User: The target is a phage tail protein from Mesorhizobium; the sequence may be just one domain of it.
Target sequence: MQTFTVELMRDGKAVERAEVQAENAVVAGETWGPVTIPYGEEPDIGEWIRVTHPDGSTTNWFEPAA
The binder is a nanobody, numbered sequentially along the chain.
Starting design, the first baseline: DVQLVESGGGLVNPGGSLRLSCAASGRTFSDLIFGWFRQAPGKEREFVVAITRGGVTIDAVSLEGRFTISRDNAKNTVYLQINSLRPEDTAVYYCASRRHDRIRSGSEPADYDYWGQGTLVTVSS

The predicted pose of the binder on its target:
Amino acid sequence: MQTFTVELMRDGKAVERAEVQAENAVVAGETWGPVTIPYGEEPDIGEWIRVTHPDGSTTNWFEPAA
Amino acid sequence: DVQLVESGGGLVNPGGSLRLSCAASGRTFSDLIFGWFRQAPGKEREFVVAITRGGVTIDAVSLEGRFTISRDNAKNTVYLQINSLRPEDTAVYYCASRRHDRIRSGSEPADYDYWGQGTLVTVSS
């Protein structure tokens, strides 16, 4: 278990933040519900999930699943 | 039904700290998600912080981490610790609860089913 920082992003800004104990970044990203693993660069419009790894610099991003 | 009663508000000096309490009555305390919201005069209600059933805390990023939520299952009580108080933190603070599901957002007031009456925090300027 590692501690990840999970943020709800809206239009390029973090609006909610949680610290989550999880096995990996995908599990951490599902704090707000199911996600999909996207293709491409992190967006700048809309809502998405950003996960920052315990090292503080490695990040992943996910889309909320419908 | 769930009833929520806030307490601990008052007048405080800038830079001080305050702990608010929210006593919850109900048989399913451990199944609830709790949130703190606030409303300053003339402003919309603002999300402060929430805590999930499993103890994960969800912060409003704009509040710079000065607000800490906790829960005490033995006392059926939720707390809000407010540090480094500023005059702009003056507001009525509300405790709210909702039933569990995986949540899309902690910050949407319409998702909360039960609300307390509020407790006033005034930070002198």
Every structure and every effect on binding here is presumably a reasonable guess from structure prediction, not a measured result. First mutant: R104T, in CDR3. In the baseline, R104 packs on the target's P64, and its side chain hydrogen-bonds to the backbone of the target's A65. Is R104T expected to be affinity-enhancing or affinity-reducing?

Reply: Expected to be reducing, by a large margin, so R104 stays. The model doesn't settle on a binding pose for the mutant, so there are no new contacts to read. Threonine is much shorter than arginine and uncharged, and probably can't replace what the long side chain does at P64 and A65.

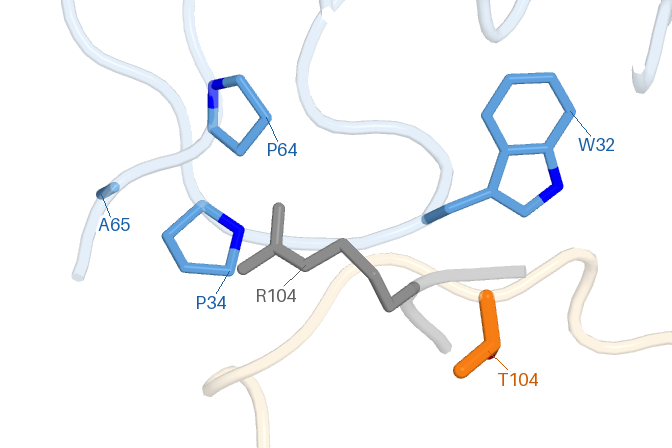
Close-up of R104T with the target's W32, P34, P64 and A65; the old side chain is gray, the new one orange and the target's residues blue. The close-ups each come from a single predicted structure, whose polar contacts are dashed; a bond that most other predictions lack is treated as absent in the text.

User: Next, S107E, also in CDR3. S107 packs on the target's E16 and hydrogen-bonds to it through both backbone and side chain. Give me a call on S107E: keep, cut, or indifferent?

Reply: Cut; binding is predicted to worsen greatly, and the baseline is unchanged. Again the model finds no pose it trusts. The likely problem is charge: the change puts a negative side chain where serine met the target's own negative E16, and the two should repel.

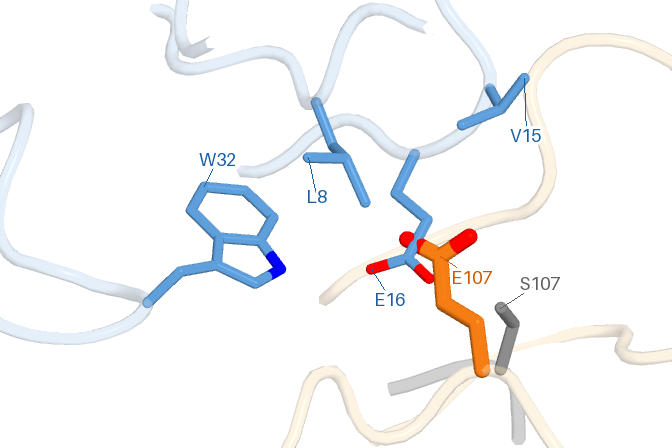
Close-up of S107E, laid onto the baseline's pose, with the target's L8, V15, E16 and W32.

User: Take three neighbours together: S105L/G106R/S107R. All three baseline residues hydrogen-bond to the target's E16, S105 by its side chain, G106 by its backbone and S107 by both. How would this mutant change the interaction with the target?

Reply: It would weaken it severely, by prediction, so none of the three changes is carried forward. No reliable pose emerges. Two arginines might look attractive beside a negative E16, but three larger side chains in a row probably crowd a spot that held small ones. Which change does the most harm can't be told from this mutant.

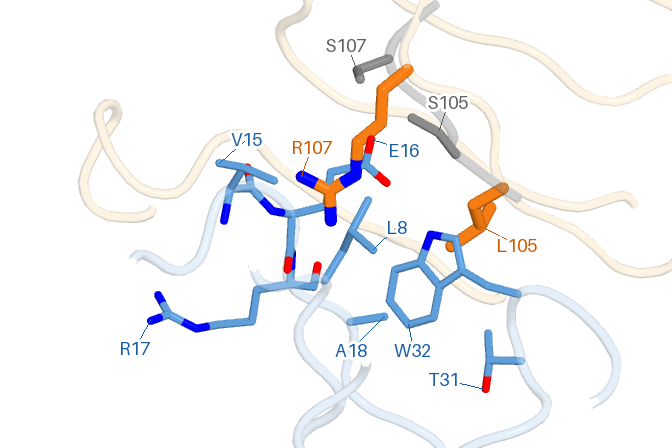
Close-up of S105L and S107R, laid onto the baseline's pose, with the target's L8, V15, E16, R17, A18, T31 and W32.

User: Now I58P/I103L/S107A. I58, in CDR2, packs on the target's E16 and W32. I103, in CDR3, only grazes the target's W32 and G33. S107 has the E16 contacts we've covered. Is this expected to be affinity-enhancing or affinity-reducing?

Reply: Expected to be strongly reducing; the baseline stands. The predicted complex has no dependable pose. Alanine can't make the side-chain hydrogen bond that S107 makes to E16, which may contribute, but the three changes came together and the blame can't be divided.

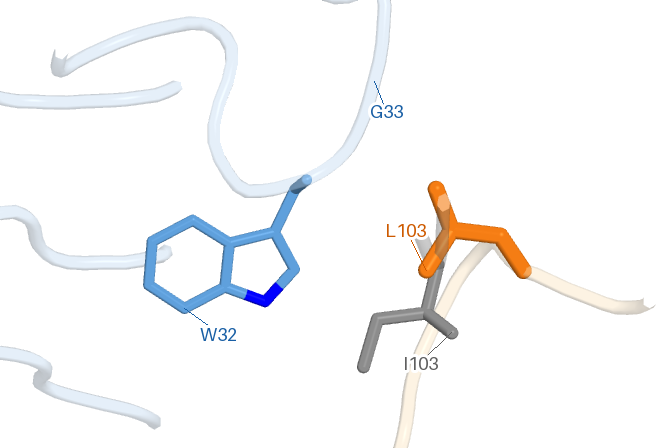
Close-up of I103L, laid onto the baseline's pose, with the target's W32 and G33.

User: Then I58L alone. It swaps one greasy side chain for another of the same size, where isoleucine packs on the target's E16 and W32. Keep, cut, or indifferent?

Reply: Cut; binding is predicted to worsen, though less drastically than in the mutants so far. I58 remains. The model is unsure how this mutant docks, so contacts can't explain the drop. Since size and greasiness match, the difference in branching is the natural suspect.

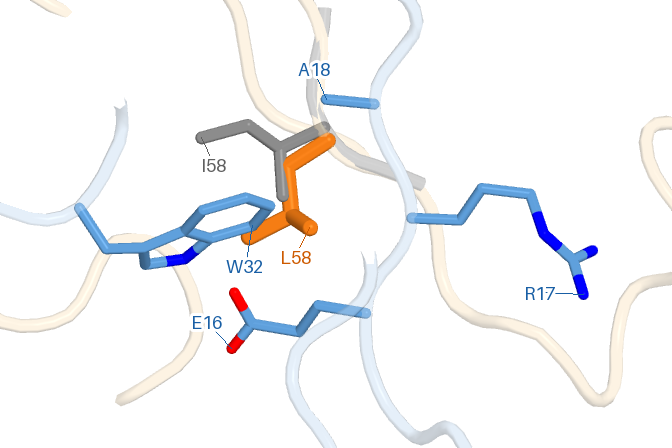
Close-up of I58L, laid onto the baseline's pose, with the target's E16, R17, A18 and W32.

User: What about I58F/I103T/S105N? The old residues are I58 packing on the target's E16 and W32, I103 brushing W32 and G33, and S105 hydrogen-bonding to E16. How would this change the interaction with the target?

Reply: It would probably weaken it a great deal, and the baseline is kept. No pose is trustworthy here either. One possible factor is that threonine at 103 is smaller and more polar than isoleucine, a poor trade beside a tryptophan. Still, the changes at 58 and 105 are just as open to suspicion.

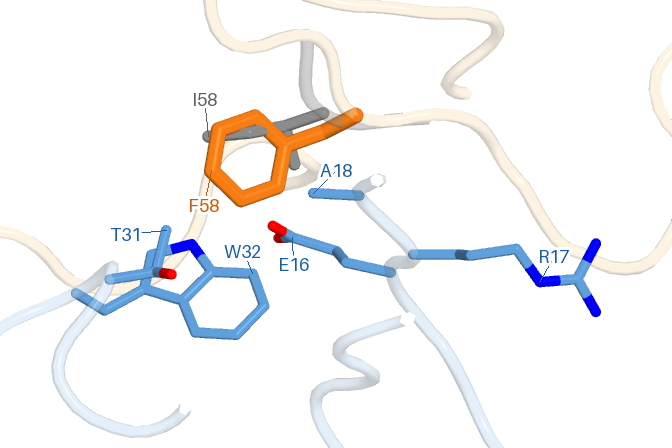
Close-up of I58F, with the target's E16, R17, A18, T31 and W32.

User: Now S105F by itself. It gives up a serine whose side chain hydrogen-bonds to the target's E16. Enhancing or reducing?

Reply: Expected to be neither; predicted binding is about level, and the baseline keeps S105. This time there is a pose to read: F105 packs on the target's L8, W32 and I49. The new greasy contact seems roughly to pay for the lost hydrogen bond.

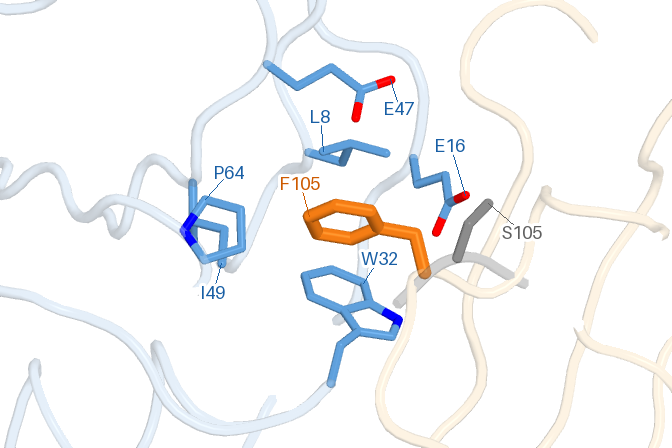
Close-up of S105F, with the target's L8, E16, W32, E47, I49 and P64.

User: Next, D59F/G106P/S107Y. D59, in CDR2, pairs backbone to backbone with the target's R17. G106 and S107 both hold E16, G106 through its backbone. What's the call: keep, cut, or indifferent?

Reply: Cut; a large loss of binding is predicted, so all three baseline residues stay. No confident docking comes out. Proline has no backbone N-H to offer a hydrogen bond, and it is rigid, so it may disturb the loop at 106. The two bulky aromatics could be equally at fault.

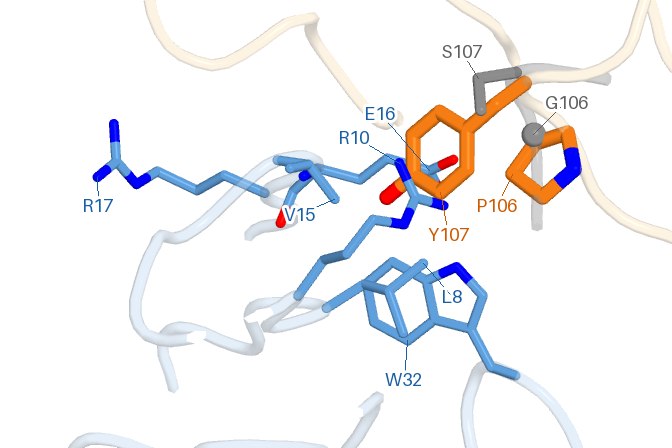
Close-up of G106P and S107Y, laid onto the baseline's pose, with the target's L8, R10, V15, E16, R17 and W32.

User: I103L came up earlier in company. Alone, it replaces an isoleucine that only grazes the target's W32 and G33. How would it change the interaction with the target?

Reply: It likely wouldn't change it, so I103 stays in the baseline. The modelled L103 packs on the target's W32 and pairs with it backbone to backbone, but R104 loses its hydrogen bond to A65's backbone. Gain and loss may simply cancel.

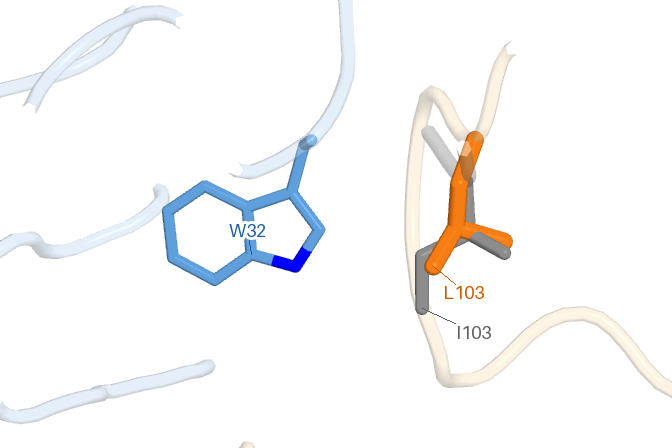
Close-up of I103L, with the target's W32.

User: Then R102K, one position earlier in CDR3. R102 has no steady contact with the target. Is R102K expected to be affinity-enhancing or affinity-reducing?

Reply: Neither; predicted binding is about the same, and R102 is retained. K102 just skims the target's W32. Elsewhere, the binder's E108 forms a salt bridge with the target's R10, without a visible benefit overall. A like-for-like charge swap at a residue doing little should matter little.

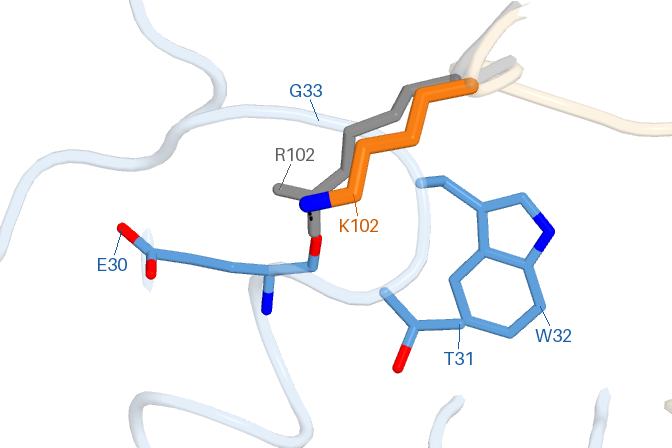
Close-up of R102K, with the target's E30, T31, W32 and G33.

User: Over to CDR2 for V56Y. V56 sits lightly against the target's A18, E19, V20 and T31. Keep, cut, or indifferent?

Reply: Cut; predicted binding falls sharply, and V56 stays. The model offers no firm pose. Tyrosine is far larger than valine, and there is probably no room for it where valine lies so near the target.

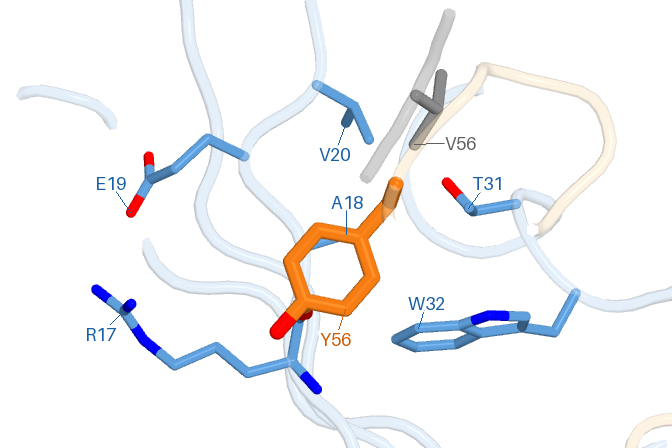
Close-up of V56Y, with the target's R17, A18, E19, V20, T31 and W32.

User: Back to I58, which packs on the target's E16 and W32. I58T keeps the branching but is smaller and more polar. How would it change the interaction?

Reply: It would weaken it badly, according to the model, and I58 holds its place. With no settled pose, the contacts can't say why. Set beside I58L, the result suggests that branching alone isn't enough: the site seems to want isoleucine's greasy bulk as well.

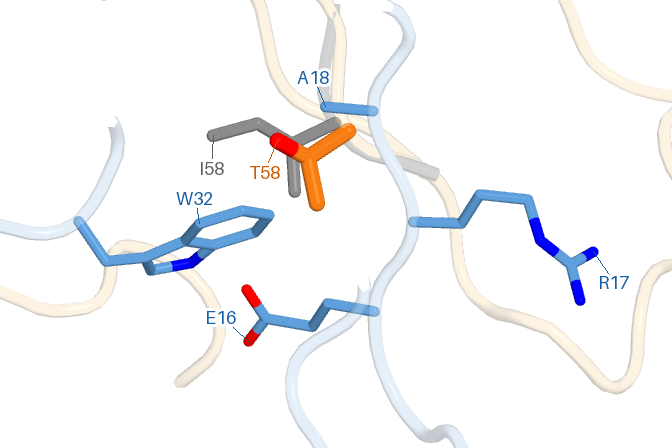
Close-up of I58T, laid onto the baseline's pose, with the target's E16, R17, A18 and W32.

User: Now I58D/D59E/R102L. I58 packs on E16 and W32, D59 pairs by backbone with R17, and R102 has no steady contact. Enhancing or reducing?

Reply: Expected to be heavily reducing; the baseline doesn't move. No reliable pose is predicted. Aspartate at 58 would swap a greasy contact for a negative charge near the target's negative E16, a plausible cause, though the other two changes can't be cleared.

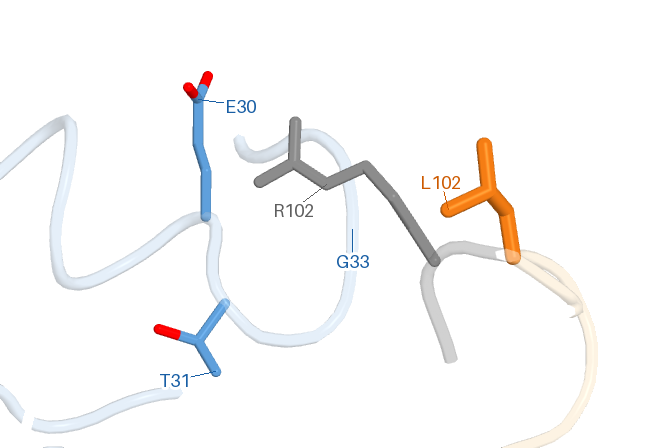
Close-up of R102L, laid onto the baseline's pose, with the target's E30, T31 and G33.

User: Position 103 again, with I103F. The isoleucine there only grazes the target's W32 and G33. What's the call?

Reply: Keep; binding is predicted to improve by a large margin, and F103 joins the baseline. It packs on the target's L8, W32, G33, P34, V35, I49 and P64. The binder's F47 now packs on E16, I58 also reaches T31, and R104 pairs backbone to backbone with W32. The side-chain hydrogen bonds from R104 to A65 and from S105 to E16 disappear. A large aromatic side chain probably fills a greasy patch that isoleucine barely used.

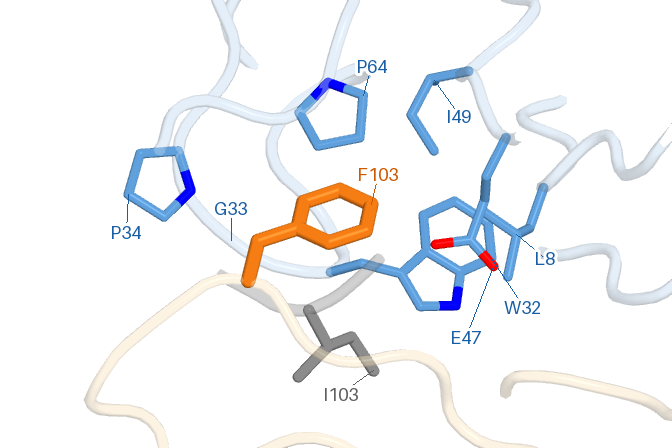
Close-up of I103F, the old binder laid onto the new pose, with the target's L8, W32, G33, P34, E47, I49 and P64.

User: On that baseline, try G106A. G106's backbone hydrogen-bonds to the target's E16. How would G106A change the interaction with the target?

Reply: It would strengthen it, by prediction, and A106 is carried forward. The backbone hydrogen bond to E16 is still there, and no new contact explains the gain. Alanine is less flexible than glycine, so a steadier loop is one possibility.

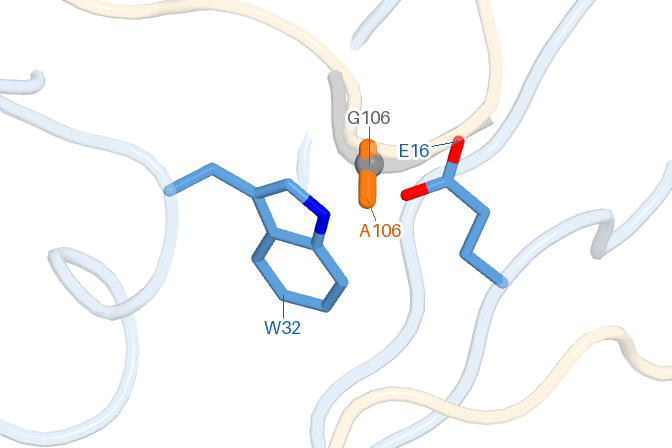
Close-up of G106A, with the target's E16 and W32.

User: Next, T57I/D59I/R102G. T57 lightly touches the target's R17, A18 and E19; D59 pairs by backbone with R17; R102 now grazes W32 and P34. Is this expected to be affinity-enhancing or affinity-reducing?

Reply: Expected to be enhancing, and all three changes enter the baseline. I59 keeps the backbone pairing and also packs on R17, perhaps against the greasy part of that long side chain. I57 touches what T57 did, and G102 adds only a light touch on G33. The packing at 59 is the clearest gain, but the mutant doesn't show which change earns the credit.

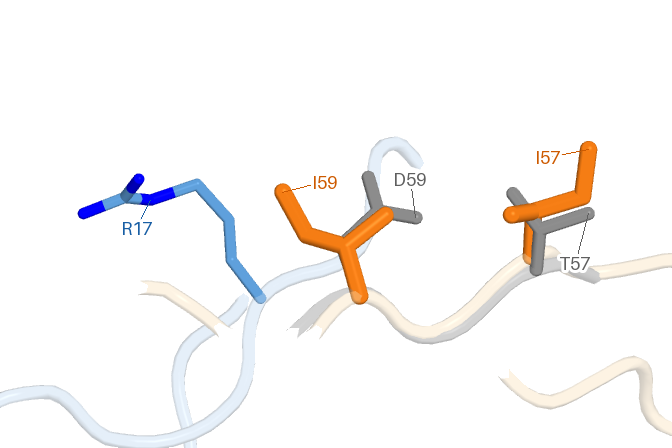
Close-up of T57I and D59I, with the target's R17.

User: I58L once more, on this new baseline, where I58 packs on the target's E16, T31 and W32. Keep, cut, or indifferent?

Reply: Cut; binding is again predicted to worsen, and I58 stays. Now there is a pose to inspect: L58 packs only on W32, losing E16 and T31, while F103 loses its packing on P34. Leucine's different shape seems to fit this spot less well.

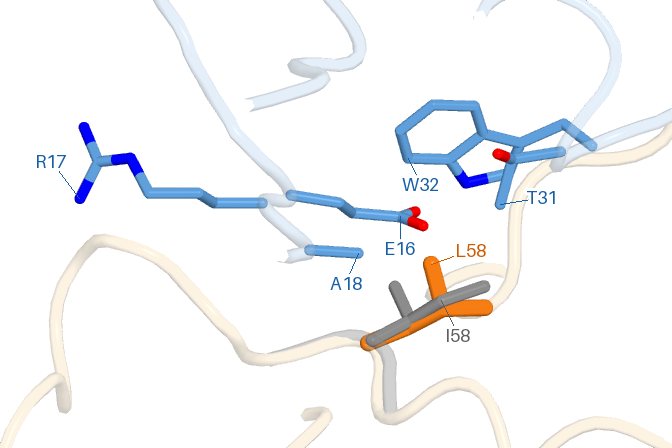
Close-up of I58L, with the target's E16, R17, A18, T31 and W32.

User: Which design comes out best?

Reply: The one carrying T57I, D59I, R102G, I103F and G106A, with predicted binding far better than the starting design's.
Final design: DVQLVESGGGLVNPGGSLRLSCAASGRTFSDLIFGWFRQAPGKEREFVVAITRGGVIIIAVSLEGRFTISRDNAKNTVYLQINSLRPEDTAVYYCASRRHDGFRSASEPADYDYWGQGTLVTVSS

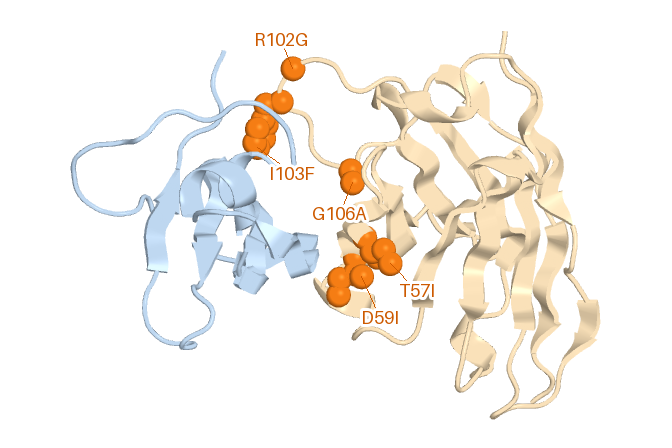
The whole final complex, target pale blue and binder pale orange, with the side chains that differ from the start as orange spheres.

User: So what does this target want from a binder?

Reply: Above all, the predictions favor a large aromatic at 103, set into the patch formed by the target's L8, W32, G33, P34, V35, I49 and P64. Leucine there makes little difference. Position 58 wants isoleucine: leucine is predicted to be worse on two baselines, and threonine much worse.

Around E16, the predictions favor small residues whose backbones can hydrogen-bond: alanine at 106 and serine at 107, whose side chain bonds to E16 too. Avoid glutamate at 107. Bulkier residues at 106 and 107 appear only in failed combinations, so the case against them is weaker. Position 105 is more forgiving, since phenylalanine holds level there and the best design does without serine's hydrogen bond to E16.

Along the target's edge, 59 and V61 pair by backbone with R17 and V15. Isoleucine at 59 looks good, though it was tried only alongside other changes, and V61, which also packs on A14 through R17, was never varied. Keep 56 small; tyrosine is predicted to cost a lot. Keep R104 too, with a caveat: threonine failed there before F103 arrived, and R104's contacts have since shifted. Position 102 matters little on the evidence of lysine, and glycine is tolerated in the best design.